Mutating a nanobody against a Brassicaceae disease resistance protein

The starting design is a 126-residue nanobody that lays its three binding loops across the strands and neighboring loops of a disease resistance protein from Brassicaceae. All structures and binding effects described here are computed, and none has been measured.

Target sequence, possibly a single domain: MRSCKKLRVIPTNIDLASLEEVHVSYCSQLKTFPEFSSNIWYLDASNTKIKDVPASVVGRWSRCRGLDIGSKSLKRITNVPLSVTKLDLINSDLKRFPECITGLPQLEYLIIENCTKIVSIPVLPPSLKSLNANNCLSLKTVHCSFHSTSV

Starting nanobody: QVQLVESGGGLVQAGGSLRLSCAVSGRIKLGYAIGWFRQAPGKEREFVAGILWFWDYTYVADSAKGRFTISRDNAKNSVYLQMDSLKPEDTALYYCAAGYFDSRRGRYLPERFDYWGQGTQVTVSS

Computed backbone of the complex, before any changes:
Amino acid sequence: MRSCKKLRVIPTNIDLASLEEVHVSYCSQLKTFPEFSSNIWYLDASNTKIKDVPASVVGRWSRCRGLDIGSKSLKRITNVPLSVTKLDLINSDLKRFPECITGLPQLEYLIIENCTKIVSIPVLPPSLKSLNANNCLSLKTVHCSFHSTSV
Amino acid sequence: QVQLVESGGGLVQAGGSLRLSCAVSGRIKLGYAIGWFRQAPGKEREFVAGILWFWDYTYVADSAKGRFTISRDNAKNSVYLQMDSLKPEDTALYYCAAGYFDSRRGRYLPERFDYWGQGTQVTVSS
Repeated sequence: MRSCKKLRVIPTNIDLASLEEVHVSYCSQLKTFPEFSSNIWYLDASNTKIKDVPASVVGRWSRCRGLDIGSKSLKRITNVPLSVTKLDLINSDLKRFPECITGLPQLEYLIIENCTKIVSIPVLPPSLKSLNANNCLSLKTVHCSFHSTSV
Repeated sequence: QVQLVESGGGLVQAGGSLRLSCAVSGRIKLGYAIGWFRQAPGKEREFVAGILWFWDYTYVADSAKGRFTISRDNAKNSVYLQMDSLKPEDTALYYCAAGYFDSRRGRYLPERFDYWGQGTQVTVSS
């Protein structure tokens, strides 16, 4: 469903339970989060009208590893599946850093490039290996923590 | 916007080796694969090998399995196709491409790849 500029609602009469990947990038009228399957490992819903991740996917999407959802319509994120290791929120209109991200136990890569309204980044999960906060024009504070490498 | 520049093609005798390089620049999405496709004269473009850029999954087509290896160099933002035990039937124009692929079915469709390089010629003499 790539570049589906007129799609607003995903059809409900299709059996998509075996889907593992969903690509709806640049479906610029899409407002409905694509909750097709519990087997999703990767979603690209970037540049859509989706405004948040529904709480229902947190428990259902236990295999989701990668999530690309950045868009100018995305002003907050209240839920992310706990299995996510790579999260891309590029070009989002987030006013504050999403607190649900700080609790992601397996998060390794976070991209918030061009999220121009975020002022501070809290202490991020210890699993994080890479942060891209390029062009976060309002960013003033990045909190970090040290842990000694002891058993 | 992703840009792809292939290099390393040339003429080699059967049984020889070549290494193709694909220099990758621009914004790569988390689900993007970098794939090598080839097209011989009068034939359709076919998948050779691919790698998920962020996930280190690699796939090699059956025709190249055991002979070709795909890898990534993070420092150079490059993908390599090491081609060993080359045969005359490997002669083709080799393209680097970026896009999505069906990792579960092992199928790569050219129409799912959004960005393409210009190609580099590989010629294997008998």

Numbering runs sequentially along each chain, not by an antibody scheme. In the binder's first loop, CDR1, Arg27 and Lys29 form salt bridges with target Asp88 and Asp44, while Leu30 and Gly31 meet target Tyr42. In CDR2, Leu52, Phe54 and Trp55 cover a patch around target Trp41 and Lys86. In CDR3, Tyr100, Ser103, Arg104 and Asp114 make polar contacts with target Asp44, Glu21, Glu20 and Arg2, respectively. Each candidate mutates the parent sequence, meaning the best binder design so far.

The first candidate changes leucine 30 to lysine and arginine 104 to histidine. Following these mutations, the binder is predicted to hold the target less tightly. Leu30 had nestled among target Tyr42, Asp68, Lys86, Leu87 and Asp88, and Arg104 had paired with target Glu20. The variant cannot be placed reliably. Burying a charge or losing a salt bridge could each explain the result.

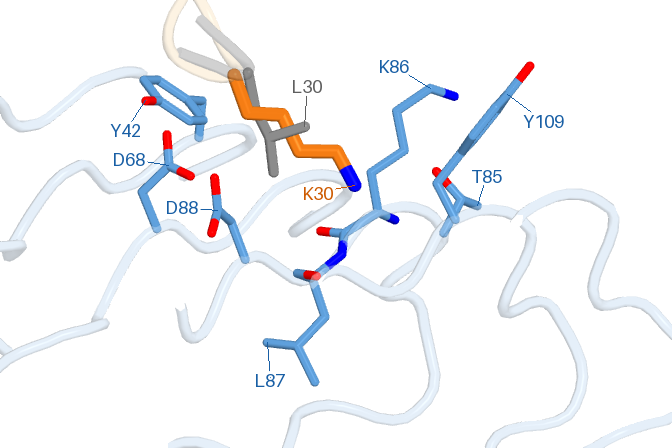
Leucine 30 (old side chain, gray) to lysine (new, orange), overlaid on the parent's pose, with target residues in blue, including Tyr42, Asp68 and Lys86. Each close-up shows one of several predicted models, with close polar atoms joined by dashes; the text goes by what most predictions agree on, which may be fewer bonds.

Versus the parent sequence, the variant with alanine 33 to serine and aspartate 114 to serine is predicted to be the stronger binder. Position 33 has no steady target contact either way, and position 114 gives up its salt bridge to target Arg2. The pose shifts, bringing binder Phe54 against target Tyr109 and breaking Ser103's hydrogen bond to target Glu21. This reseating may help, but neither mutation can be credited alone. Both carry forward.

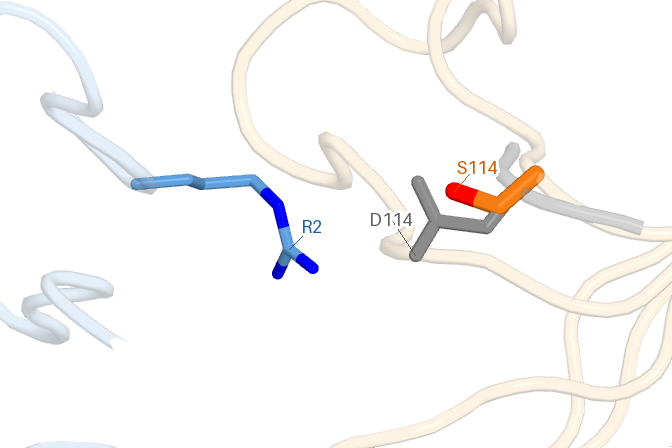
Aspartate 114 to serine, with target Arg2.

Think of arginine 27 to serine as a predicted downgrade to binding. Arginine had reached target Asp88 with its charge and rested against Ile90, whereas serine only grazes Ile90. The pose shifts and binder Tyr100 gains packing on target Asp44, apparently too little to replace a long, positive side chain. Arg27 stays.

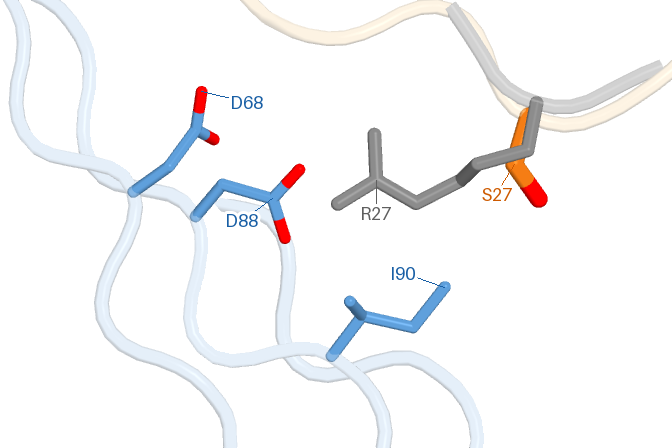
Arginine 27 to serine, with target Asp68, Asp88 and Ile90.

With lysine 29 changed to tyrosine and arginine 104 to alanine, computed affinity moves sharply downward. Lys29 had hydrogen-bonded to target Ser25 and Ser46 and paired with Asp44, while Arg104 only brushes target Glu20 in this parent. That makes the lost lysine the likelier cause, although the mutations are not separated and no dependable pose emerges. Both are dropped.

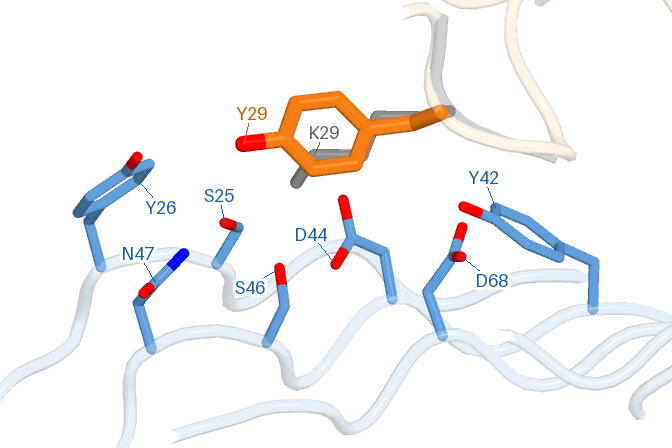
Lysine 29 to tyrosine, overlaid on the parent's pose near target Ser25, Asp44 and Ser46.

For threonine 58 to isoleucine with phenylalanine 113 to tyrosine, modelled binding strength seems higher than for the parent sequence. Neither position steadily touches the target before or after, so the effect is probably indirect. In the shifted pose, binder Tyr100 packs against target Asp44, Phe101 meets target Trp41, and Ser103 hydrogen-bonds to target Glu20. This candidate becomes the parent sequence.

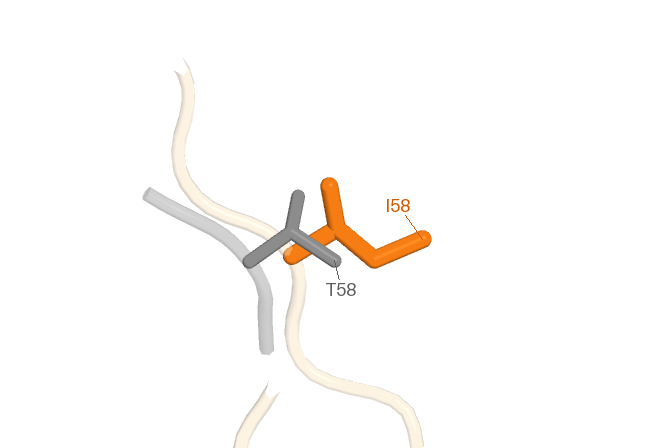
Threonine 58 to isoleucine, with no target residue close enough to draw.

Following tyrosine 100 to methionine, the nanobody is expected to bind less tightly. Tyrosine had lain against target His23, Tyr42 and Asp44 and hydrogen-bonded to Asp44. Methionine touches target Arg2, His23 and Asp44 but loses Tyr42 and the hydrogen bond, suggesting that nonpolar bulk cannot replace a ring bearing a hydroxyl. Tyr100 stays.

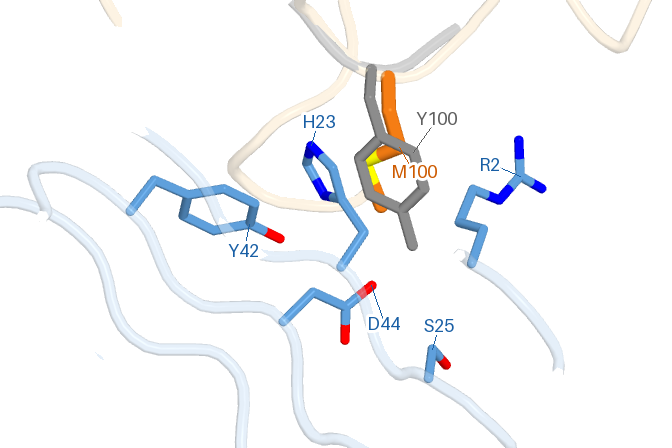
Tyrosine 100 to methionine, with target Arg2, His23, Tyr42 and Asp44.

Versus the parent sequence, the tyrosine 100 to isoleucine variant is predicted to be the weaker binder. Isoleucine contacts target Arg2 and His23 but misses Tyr42 and Asp44. The disturbance spreads to binder Leu30, which loses its backbone hydrogen bond to target Asp68 and its contact with Leu87. The candidate is set aside.

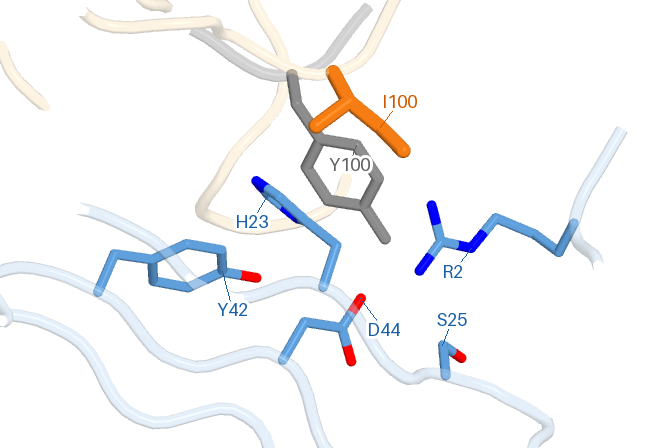
Tyrosine 100 to isoleucine, with target Arg2, His23, Tyr42 and Asp44.

Think of phenylalanine 54 to leucine plus serine 114 to asparagine as neutral for predicted binding. Leucine still leans on target Lys86 but loses the backbone hydrogen bond there and the contact with Tyr109. Asparagine lacks the hydrogen bond that Ser114 makes to target Arg2 in this parent. These contacts appear dispensable, unless the mutations offset each other. The parent sequence stands.

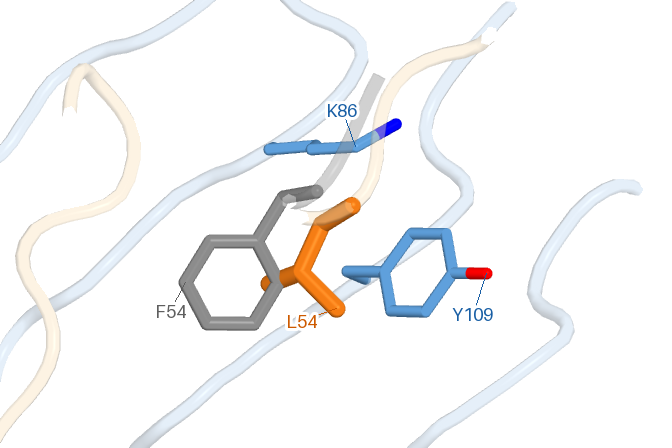
Phenylalanine 54 to leucine, with target Lys86 and Tyr109.

Under glycine 31 to leucine, computed affinity falls steeply. Gly31 had hydrogen-bonded through its backbone to target Tyr42, a close approach that may leave no room for a side chain. Without a trustworthy pose for the variant, crowding remains an inference. Glycine is kept.

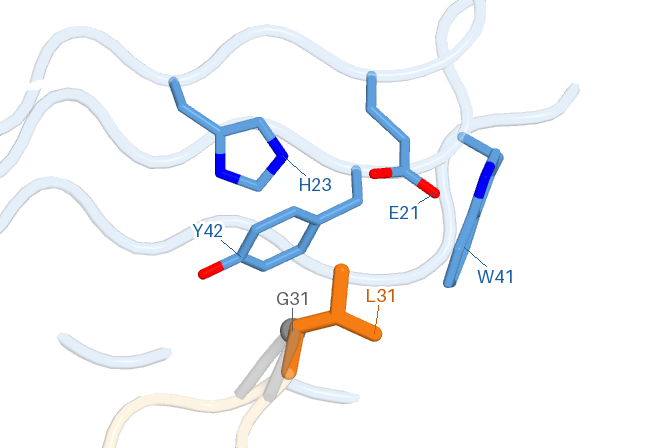
Glycine 31 to leucine, overlaid on the parent's pose near target Glu21, His23, Trp41 and Tyr42.

For glycine 31 to glutamate with tyrosine 100 to arginine, predicted binding strength seems far lower than for the parent sequence. Both original residues had engaged target Tyr42, and both replacements bring charged side chains to that area. No reliable pose results, so crowding at 31 cannot be distinguished from the loss of tyrosine. Neither is retained.

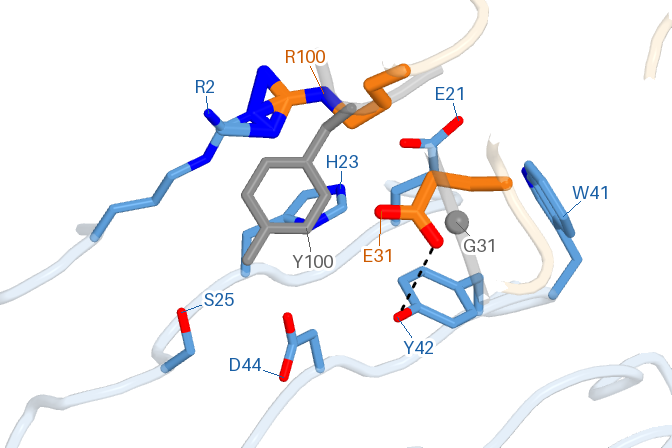
Tyrosine 100 to arginine and glycine 31 to glutamate, overlaid on the parent's pose near target His23, Tyr42 and Asp44.

Following tryptophan 55 to phenylalanine and tyrosine 100 to serine, the binder is expected to hold on much less tightly. The smaller ring at 55 keeps target Trp41, Arg65 and Lys86 but loses Gly66. Ser100 merely skims target Arg2 and His23, leaving Tyr42 and Asp44, and binder Lys29 loses its hydrogen bond to target Ser46. Thinner packing at either position could contribute. Both mutations are discarded.

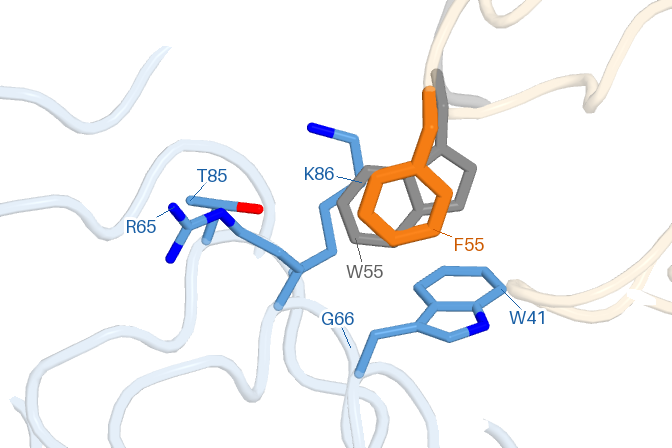
Tryptophan 55 to phenylalanine, with target Trp41, Arg65, Gly66 and Lys86.

Versus the parent sequence, the leucine 52 to phenylalanine variant is modelled as a much weaker binder. Either side chain rests on target Trp41, but binder Phe101 now loses that contact and Ser103 loses its backbone hydrogen bond to target Glu21. The larger ring may displace CDR3. Binder Asp102 no longer sits near the like-charged Glu21, but any relief seems insufficient. Leu52 stays.

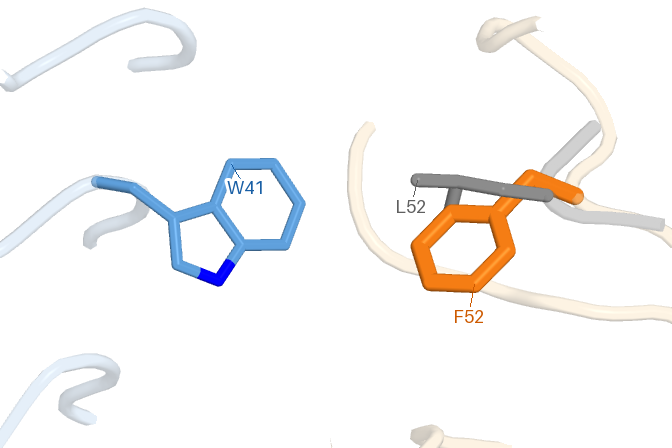
Leucine 52 to phenylalanine, with target Trp41.

Think of serine 114 to glycine as a neutral mutation for predicted binding. The hydrogen bond to target Arg2 disappears, as it did with asparagine, which again suggests that it contributes little. The parent sequence is unchanged.

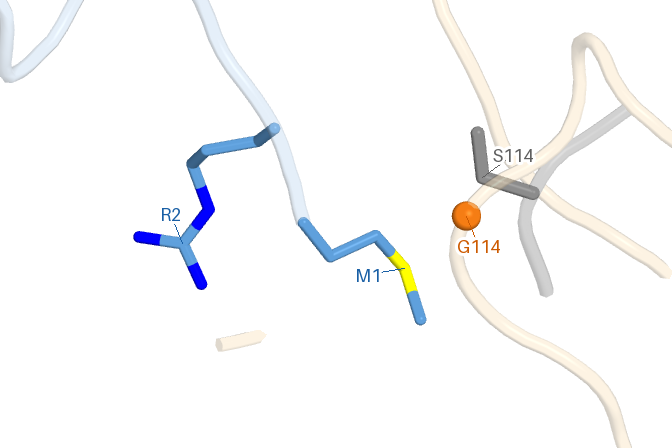
Serine 114 to glycine, with target Met1 and Arg2.

Under serine 103 to proline, predicted affinity drops a long way. Serine had hydrogen-bonded to target Glu20 and Glu21, reaching Glu21 through its backbone as well. Proline has neither a hydroxyl nor a backbone NH, and it restricts loop shape. Either effect is plausible, though the variant's pose is uncertain. Serine remains.

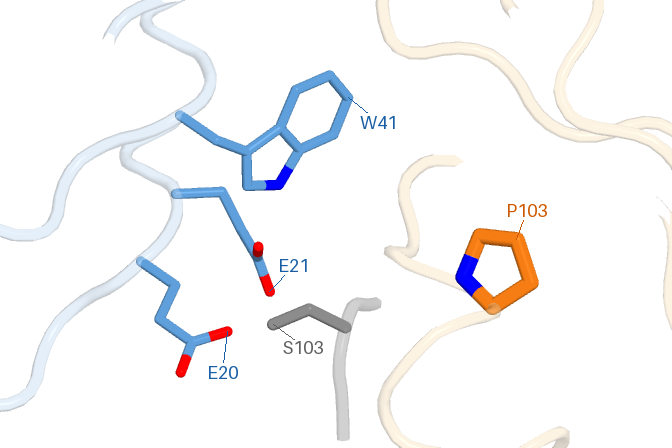
Serine 103 to proline, overlaid on the parent's pose near target Glu20, Glu21 and Trp41.

Computed binding strength for the arginine 112 to lysine variant seems higher than for the parent sequence. Both side chains are positive and neither steadily touches the target, so the contacts do not explain the gain. The mutation carries forward.

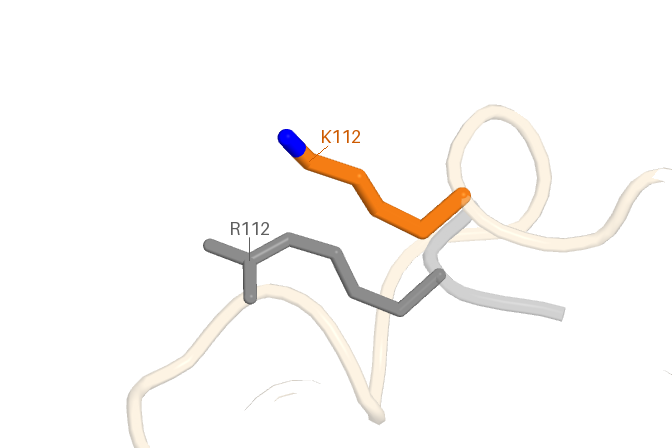
Arginine 112 to lysine, with no target residue close enough to draw.

Following leucine 52 to isoleucine, the nanobody is predicted to bind far less tightly. Leucine sat snugly against target Trp41, which isoleucine scarcely reaches. The two are equal in size but branch at different carbons. Together with the phenylalanine result, this suggests that shape matters here beyond hydrophobicity. Leucine is retained.

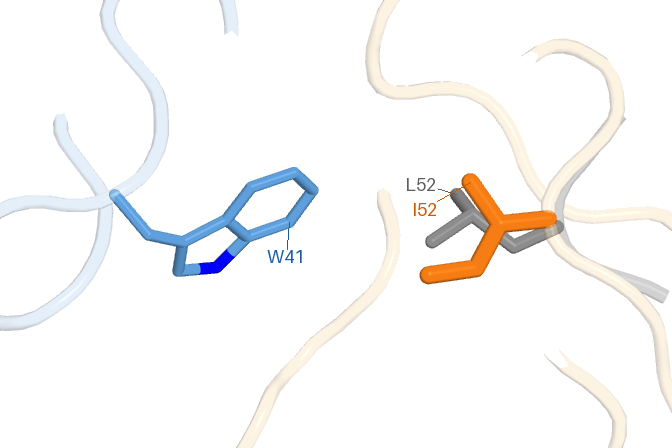
Leucine 52 to isoleucine, with target Trp41.

The best design overall combines alanine 33 to serine, threonine 58 to isoleucine, arginine 112 to lysine, phenylalanine 113 to tyrosine and aspartate 114 to serine. It is predicted to bind far better than the start, with moderate confidence in its modelled interface.

Final nanobody: QVQLVESGGGLVQAGGSLRLSCAVSGRIKLGYSIGWFRQAPGKEREFVAGILWFWDYIYVADSAKGRFTISRDNAKNSVYLQMDSLKPEDTALYYCAAGYFDSRRGRYLPEKYSYWGQGTQVTVSS

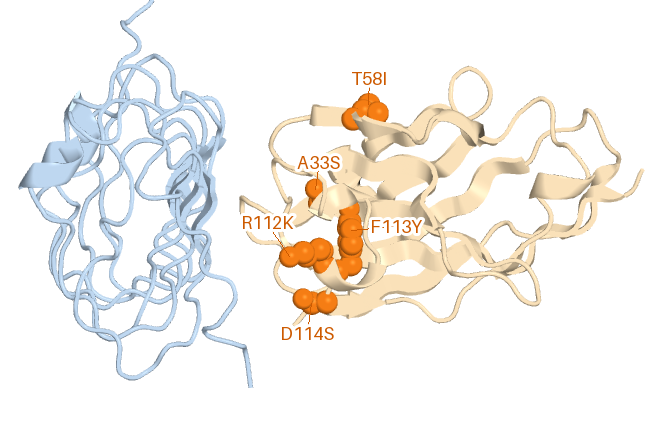
The whole final complex, with the target pale blue, the binder pale orange and side chains that differ from the start as orange spheres.

Against this target, the predictions favor long, positive side chains at binder positions 27 and 29, facing target Asp68, Asp88 and Asp44, followed by leucine at 30 and glycine at 31 beside target Tyr42. They favor Leu52 and Trp55 against target Trp41, Tyr100 for its packing and hydrogen bond to target Asp44, and Ser103 as a hydrogen-bond donor to target Glu21. The evidence for positions 29, 30 and 55 comes only from paired mutations.

They disfavor shortening Arg27, adding bulk at 31, reshaping Leu52, replacing Tyr100 or putting proline at 103, while positions 54 and 114 appear more tolerant. Every retained mutation ends up without steady target contact, so the predictions favor preserving the central contacts and varying the residues around them.